# Designing a nanobody against an EthD family reductase

The site on this EthD family reductase from a Chloroflexota bacterium poses a problem of mixed chemistry. Aromatic and aliphatic side chains on its helices and strands lie among lysines and glutamates, so a binder must cover nonpolar surface while accommodating nearby charges. All structures and outcomes here are computed, with effects on binding predicted from modelled interfaces rather than measured.

Target sequence: MPPWDVACYNCGRWRQRRQAWHCNCSDKLTGGRRMVKEMVLVKRKPGLSREEFIRQYEEVMAPLMLKHCPGIKKYARNYVRTKLMAPPGMEELEFDCITEVWYESKEAFKAFAEFAMSDQGKVIFDTEETFMDTSKTIAVLMEEKVT

Starting nanobody: QVQLQESGGGLVQAGGSLTLSCAVSGLTSRIELTGWFRQAPGKEREFVAAIESYFDNTYYTDSVKGRFTISRDNAKNTVFLQMNSLKPEDTAVYYCAASRNLGGSRGFLRYFYDYWGQGTQVTVSS

Predicted starting complex, target first:
């Protein structure tokens, strides 16, 4: 059994529950150590070439995100090159890029969400409308499991 | 589906306080976000505040920060908007809205609400 003062790796706190050690990270996320991962499926705006879409994402959108979200620890834009397989009837992909954002903490995610909802954050949405089909944008939070 | 019922509106003097309630019923387990919008005569509906169920984050438009507080009572499926230091400019019909989407970093909170209440009138006299 770990000592009572042993810190949880993901959120810095451990406590004994019954006869097992347990990390209750809902109480411990206030320390900002647990990263938040967002994944966004992005379809390029109709009529935009792949080259122009990549240019806008890399030269305009990505710098804008980094400027307004200092809590991003990793930011990856994974542009689809070719399709390995899709079932019949699903031959057209509804995305051209899978974007991954790692925020350093839930507080960093909240701070950016607050900015994006503010009047000053309208620039995020307006910029997306210039190169993305926002009617097909899907964003999700991820629980990552690694072997 | 989901039904939203606002209450608590009324007439109040400038500088006063008022608490709005939004009772959420139906398939409430699918609701990730609940918020308030308002619409003054001759103006477009505008976002006021929202609370989400995953991180318990709250969000406010700039004009109400520090004066309004959104909160939730999960046992009663009710969301509250405490409105303090009210101004005549706060006069509007206030609508409760709910979404199956969490919202967040994409700014979707302002545009993608699935369910709307009928509204409650708030009038702030000078």
């Amino acid at each position: 059994m770990p000592p009572w003062d042993v810190a949880c790796y993901n959120c810095g706190r451990w406590r004994q529950r019954r006869q097992a050690w347990h990390c209750n990270c809902s109480d411990k996320l206030t320390g900002g150590r647990r990263m938040v991962k967002e994944m966004v499926l992005v379809k390029r705006k109709p009529g935009l070439s792949r080259e122009e879409f990549i240019r806008q994402y890399e030269e305009v959108m990505a710098p804008l995100m980094l400027k307004h979200c200092p809590g991003i620890k990793k930011y990856a834009r994974n542009y689809v090159r070719t399709k390995l397989m899709a079932p019949p009837g699903m031959e057209e992909l509804e995305f051209d890029c899978i974007t991954e954002v790692w925020y350093e903490s839930k507080e960093a995610f909240k701070a950016f969400a607050e900015f994006a909802m503010s009047d000053q954050g309208k620039v995020i949405f307006d910029t997306e409308e210039t190169f993305m089909d926002t009617s097909k944008t899907i964003a999700v939070l991820m629980e990552e499991k690694v072997t | 589906q989901v039904q939203l019922q606002e209450s608590g509106g009324g007439l109040v003097q400038a500088g006063g306080s008022l608490t709005l309630s939004c009772a959420v019923s139906g398939l409430t387990s699918r609701i990730e976000l609940t918020g308030w919008f308002r619409q003054a005569p001759g103006k477009e509906r505008e976002f006021v505040a929202a609370i989400e169920s995953y991180f318990d984050n709250t969000y406010y438009t700039d004009s109400v920060k520090g004066r309004f507080t959104i909160s939730r009572d999960n046992a009663k499926n009710t969301v509250f908007l405490q409105m303090n230091s009210l101004k005549p400019e706060d006069t509007a019909v206030y609508y409760c809205a709910a979404s199956r989407n969490l919202g967040g970093s994409r700014g979707f909170l302002r545009y993608f609400y699935d369910y709307w209440g009928q509204g409650t009138q708030v009038t702030v006299s000078s």

Numbering runs sequentially along each chain and follows no antibody scheme. Mutations are always in the binder, and the best design so far is called the working design.

Trial 1. N57R, G104A and R106Q together are expected to hurt greatly. Originally, N57 in CDR2 rests against target K110, while in CDR3, G104 grazes the neighbouring helical surface and R106 forms a salt bridge with target E128. The variant cannot be placed reliably. Charge repulsion, crowding or the loss of that bridge could each contribute.

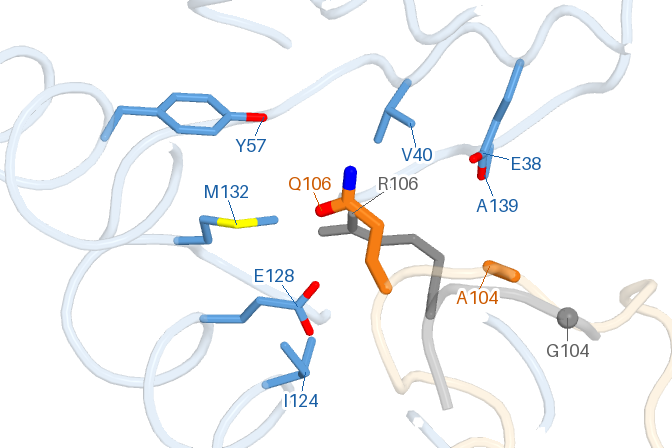
R106Q and G104A near target E38, I124, E128 and A139, with old side chains gray, new ones orange and target residues blue. In every panel, a dashed line is a polar contact in that particular model; the text counts only contacts that most of the models share.

Trial 2. With F55Y alone, the modelled interaction gets weaker. F55 in CDR2 lies against target V36, K106, F109 and L141, whereas the tyrosine makes no lasting contact. The added hydroxyl may be hard to accommodate in this largely nonpolar patch with the binder seated as it is.

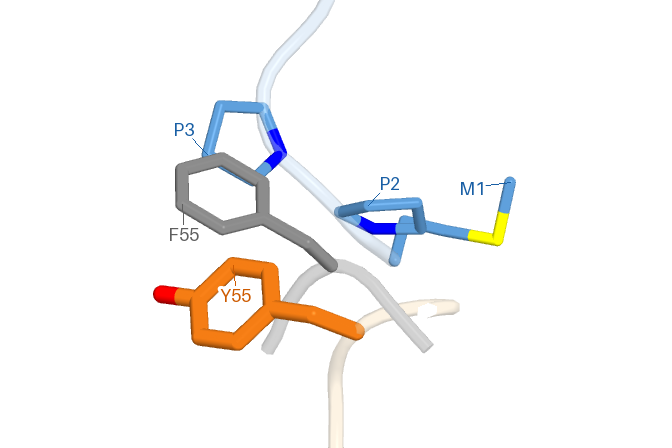
F55Y with target M1, P2 and P3, the old binder superimposed on the new pose.

Trial 3. Y111R is expected to help. Y111 in CDR3 touches target F125, but the arginine finds no stable partner. Binder R106 now reaches F125, F108 replaces L109 against target M117, and S105 loses its hydrogen bond to target E38. The benefit may come from this rearrangement of the loop, though the contacts do not clearly explain it. R111 enters the working design.

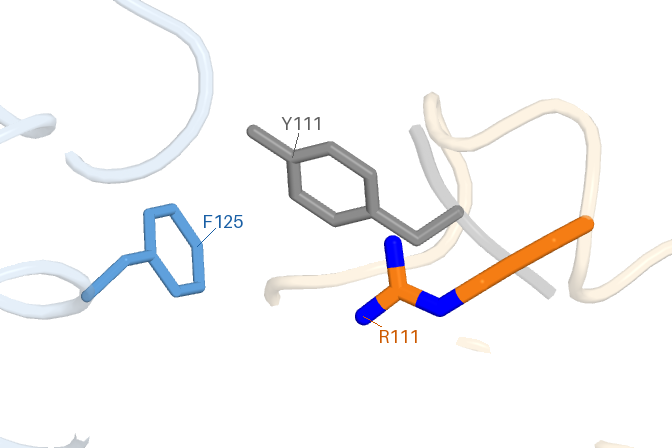
Y111R beside target F125.

Trial 4. Combining F55Y, N101T and S105R weakens the modelled interaction. In CDR3, S105 touches target F112; the longer arginine also reaches A116 and forms salt bridges with E38 and E128. However, the binder shifts, Y55 loses the phenylalanine's contacts with target V36 and L141, and binder L102 also leaves L141. CDR3 position 101 stays clear of the target throughout. Lost nonpolar packing may outweigh the new charge pairs.

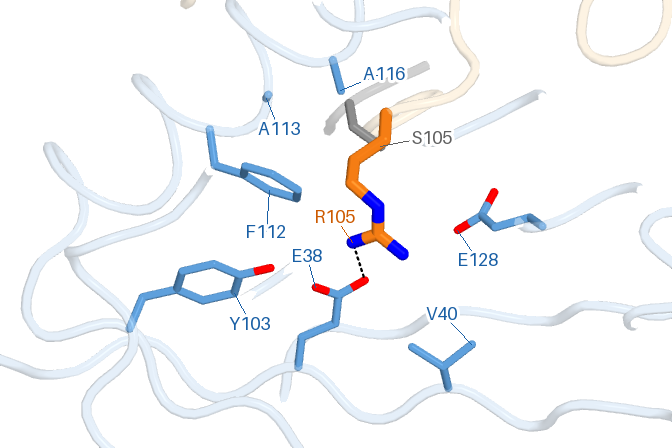
S105R with target E38, F112, A116 and E128.

Trial 5. F55Y, D56E and S105R make the modelled interaction much weaker. R105 again pairs with target E128, but the binder moves and Y55 loses its hold on the target. Binder Y54 and L102 both leave target L141, while CDR2 position 56 makes no consistent contact before or after. Uncovering L141 is a plausible cost, though no single mutation can be blamed.

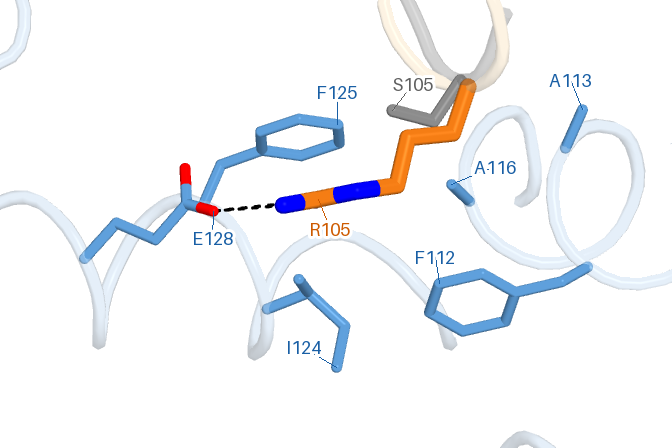
S105R among target F112, A113, A116 and E128.

Trial 6. F108V is expected to hurt. In the working design, this CDR3 phenylalanine spans target A116, M117 and F125. Valine keeps none of these contacts, and binder L102 and R106 lose their packing on target L141 and F125, respectively. A short, branched side chain probably cannot reach across this nonpolar surface.

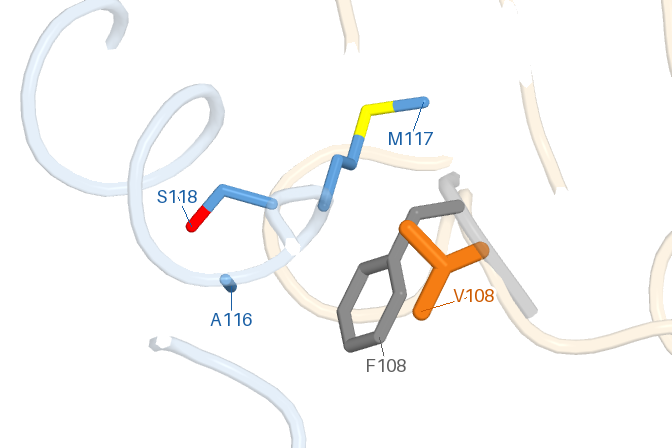
F108V near target A116, M117 and S118, the old binder superimposed on the new pose.

Trial 7. The modelled interaction weakens with Y59N, S105R and R106L. Y59 in CDR2 lies along target K110 and A113, whereas asparagine touches M117 instead. L106 retains the arginine's contact with target F125, and R105 takes over the salt bridge to E128. With that bridge replaced, the missing tyrosine ring is one possible cause. Another is that binder D62 approaches target D119, a like charge.

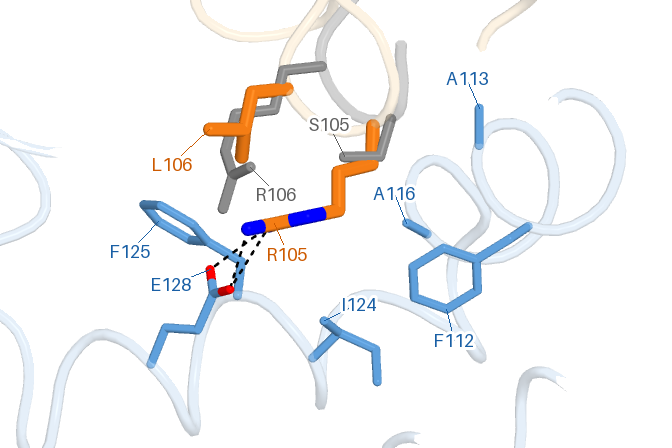
S105R and R106L near target F112, F125 and E128.

Trial 8. Under L102A, the modelled interaction gets weaker. The CDR3 leucine meets target L141 on a strand, and alanine no longer reaches it. Binder D62 again nears target D119. This single mutation suggests that the leucine pair provides useful hydrophobic contact.

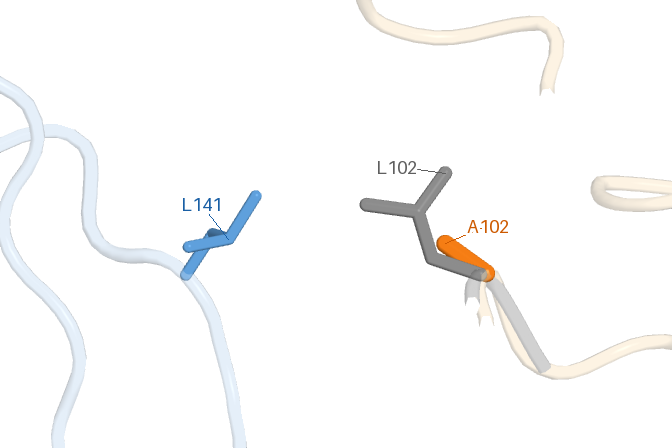
L102A opposite target L141.

Trial 9. N57S and S105R make the modelled interaction stronger. S57 only brushes target K110, against which the asparagine rested. R105 keeps the serine's contact with target F112, adds A116, and bridges to E38 and E128. As the binder shifts, the backbone of F55 hydrogen-bonds to target K110 and framework T61 bonds to target D119, although L102 leaves L141. Arginine seems suited to this spot, with its aliphatic stem against nonpolar residues and its tip between acids. It also appears in weaker variants, however, and neither mutation is tested alone. Both are carried forward.

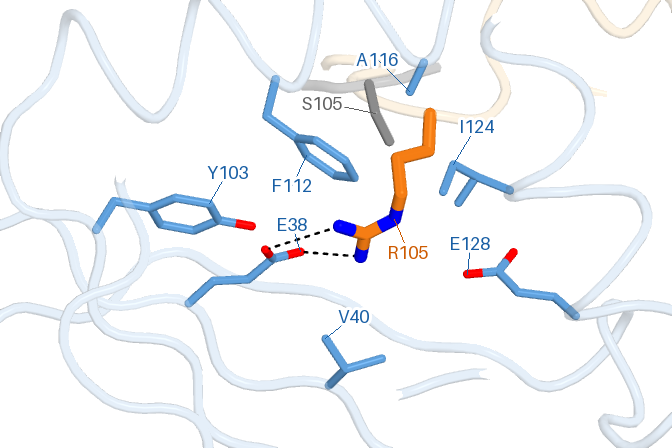
S105R with target E38, F112, A116 and E128.

Trial 10. F55V, Y59R and L109R are expected to hurt severely. Beforehand, F55 covers target K106, F109, K110 and L141, Y59 covers A113, E114 and M117, and L109 in CDR3 touches F125. No dependable pose emerges afterwards. Shrinking one hydrophobic side chain and replacing two others with charged ones probably removes too much packing.

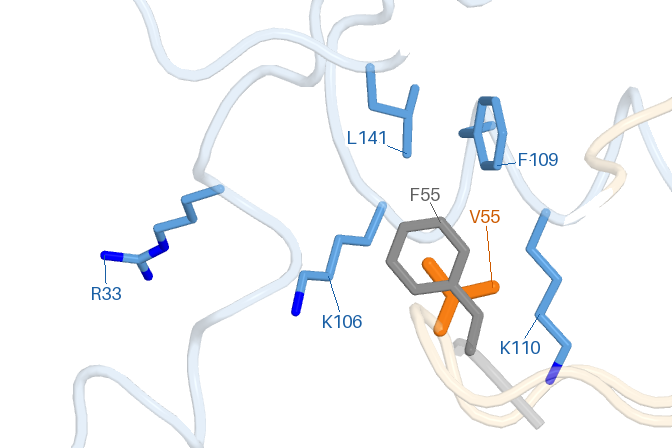
F55V near target K106, F109, K110 and L141.

Trial 11. With F108E, the modelled interaction gets far weaker. The phenylalanine lies against target M117, K122 and F125, and the glutamate variant has no trustworthy placement. Despite the nearby lysine, a carboxylate seems a poor match here, probably because it must shed water to sit against methionine and phenylalanine.

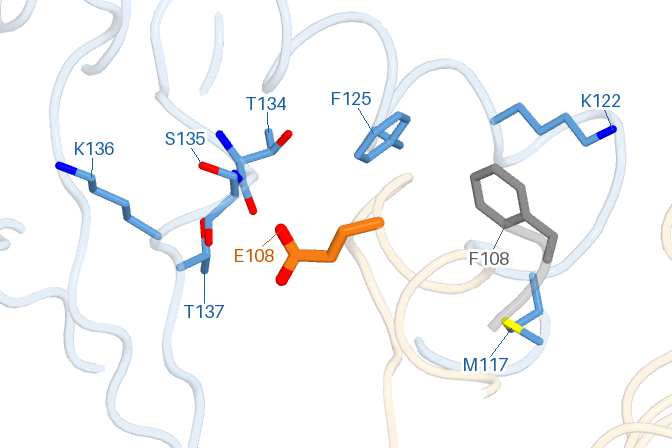
F108E near target M117, K122 and F125, the variant superimposed on the earlier design's pose.

Trial 12. F55Y, R106W and G107I together are expected to help. W106 gives up the arginine's salt bridge to target E128 and hydrogen bonds to T134 and T137, and settles against A139. Y55 holds target K106, F109 and L141, while I107 in CDR3, like the glycine, only skims M117. In the shifted pose, binder L102 returns to target L141, the backbone of T58 bonds to target K110, and D62 withdraws from target D119. Better nonpolar coverage and less repulsion may explain the gain. All three mutations join the working design.

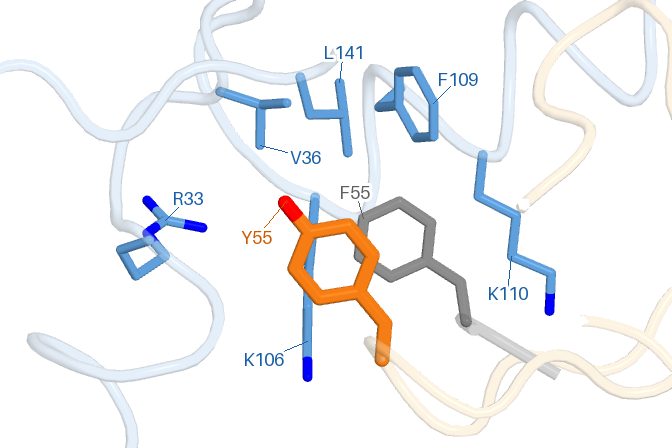
F55Y among target V36, K106, F109, K110 and L141.

Trial 13. Y59Q with R105F is expected to hurt considerably. Y59 runs along target K110, A113 and E114, and R105 combines packing on F112 and A113 with a salt bridge to E128. The variant's position on the target is uncertain. Phenylalanine cannot pair with an acid and glutamine lacks the tyrosine's flat ring, so either change could be responsible.

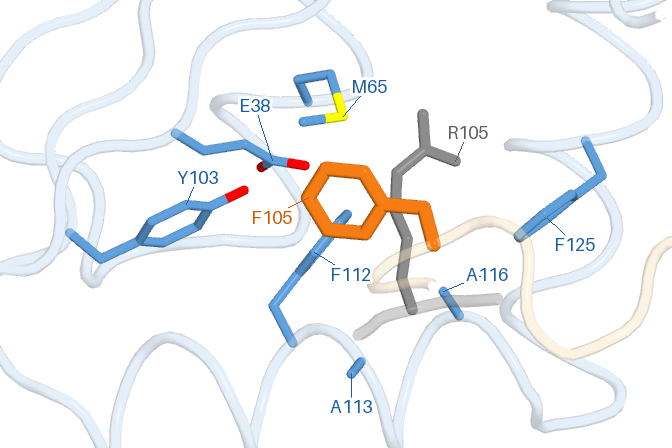
R105F near target E38, F112, A113 and A116.

Trial 14. The modelled interaction becomes much weaker with Y55V, G104T and F108L. V55 loses the tyrosine's contacts with target K106, F109 and L141. T104 presses on F109, which glycine only grazed, and L108 preserves the contacts with M117 and F125. The binder shifts, pulling Y54 off target L141 and framework F47 off M117. Losing the ring at 55 is a likely contributor, though crowding at 104 may also matter.

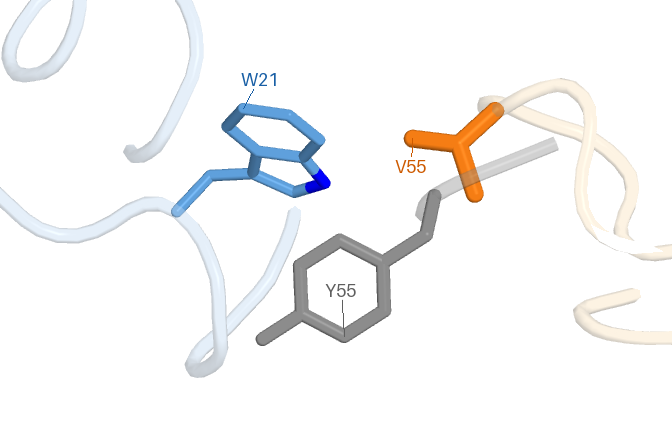
Y55V with target W21, the old binder superimposed on the new pose.

Trial 15. W106R, restoring the original arginine, is expected to hurt substantially. The tryptophan's contact with target A139 gives way to a salt bridge with E128, and binder I107 now packs against target M117. R105 already pairs with E128 in the working design, so another arginine may add less than a broad ring on the strand. This isolated change supports a role for W106 in the gain of trial 12.

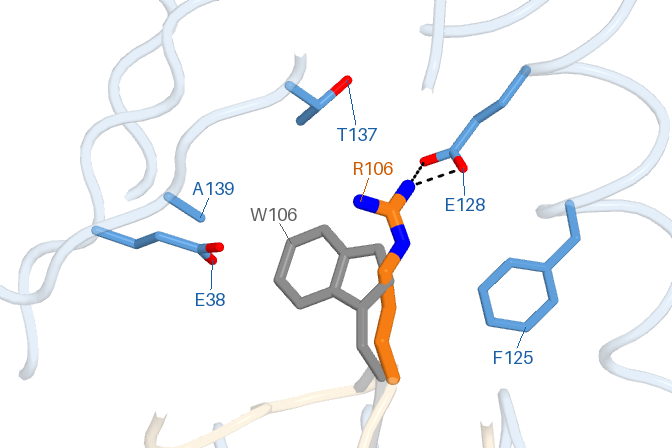
W106R near target E38, F125, E128 and A139.

The best design is that of trial 12, carrying F55Y, N57S, S105R, R106W, G107I and Y111R. Its interface is modelled with confidence, and its predicted binding is far stronger than that of the starting nanobody.

Final sequence: QVQLQESGGGLVQAGGSLTLSCAVSGLTSRIELTGWFRQAPGKEREFVAAIESYYDSTYYTDSVKGRFTISRDNAKNTVFLQMNSLKPEDTAVYYCAASRNLGGRWIFLRRFYDYWGQGTQVTVSS

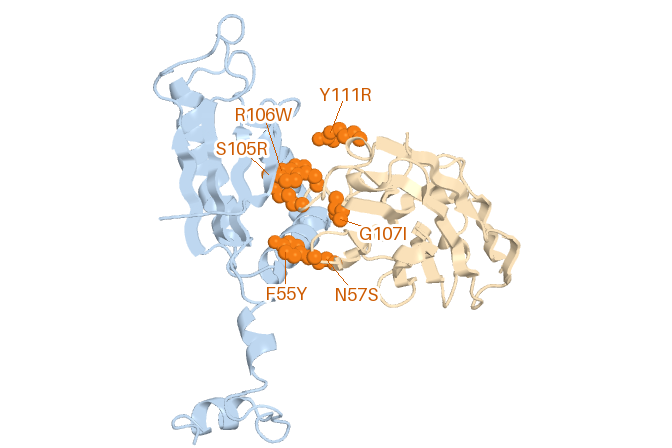
The final complex, with the target pale blue, the binder pale orange and side chains that differ from the start as orange spheres.

For this target, the predictions favor broad nonpolar coverage with a well-placed positive charge. Binder Y54, an aromatic at 55 and L102 gather around target L141, with the ring at 55 also covering K106 and F109. Tyrosine at 55 is expected to hurt when introduced alone, and appears in an improved design only alongside W106 and I107. Binder Y59 lies along the helix at target K110 to E114, and F108 covers M117 and F125. Arginine at 105 pairs with target E128, and in that setting tryptophan is preferred at 106, against A139.

The predictions disfavor shortening L102 and placing valine or glutamate at 108. With less certainty, since these changes come only in combinations, they also disfavor removing the rings at 55 and 59 or enlarging G104. A new salt bridge does not reliably make up for lost packing.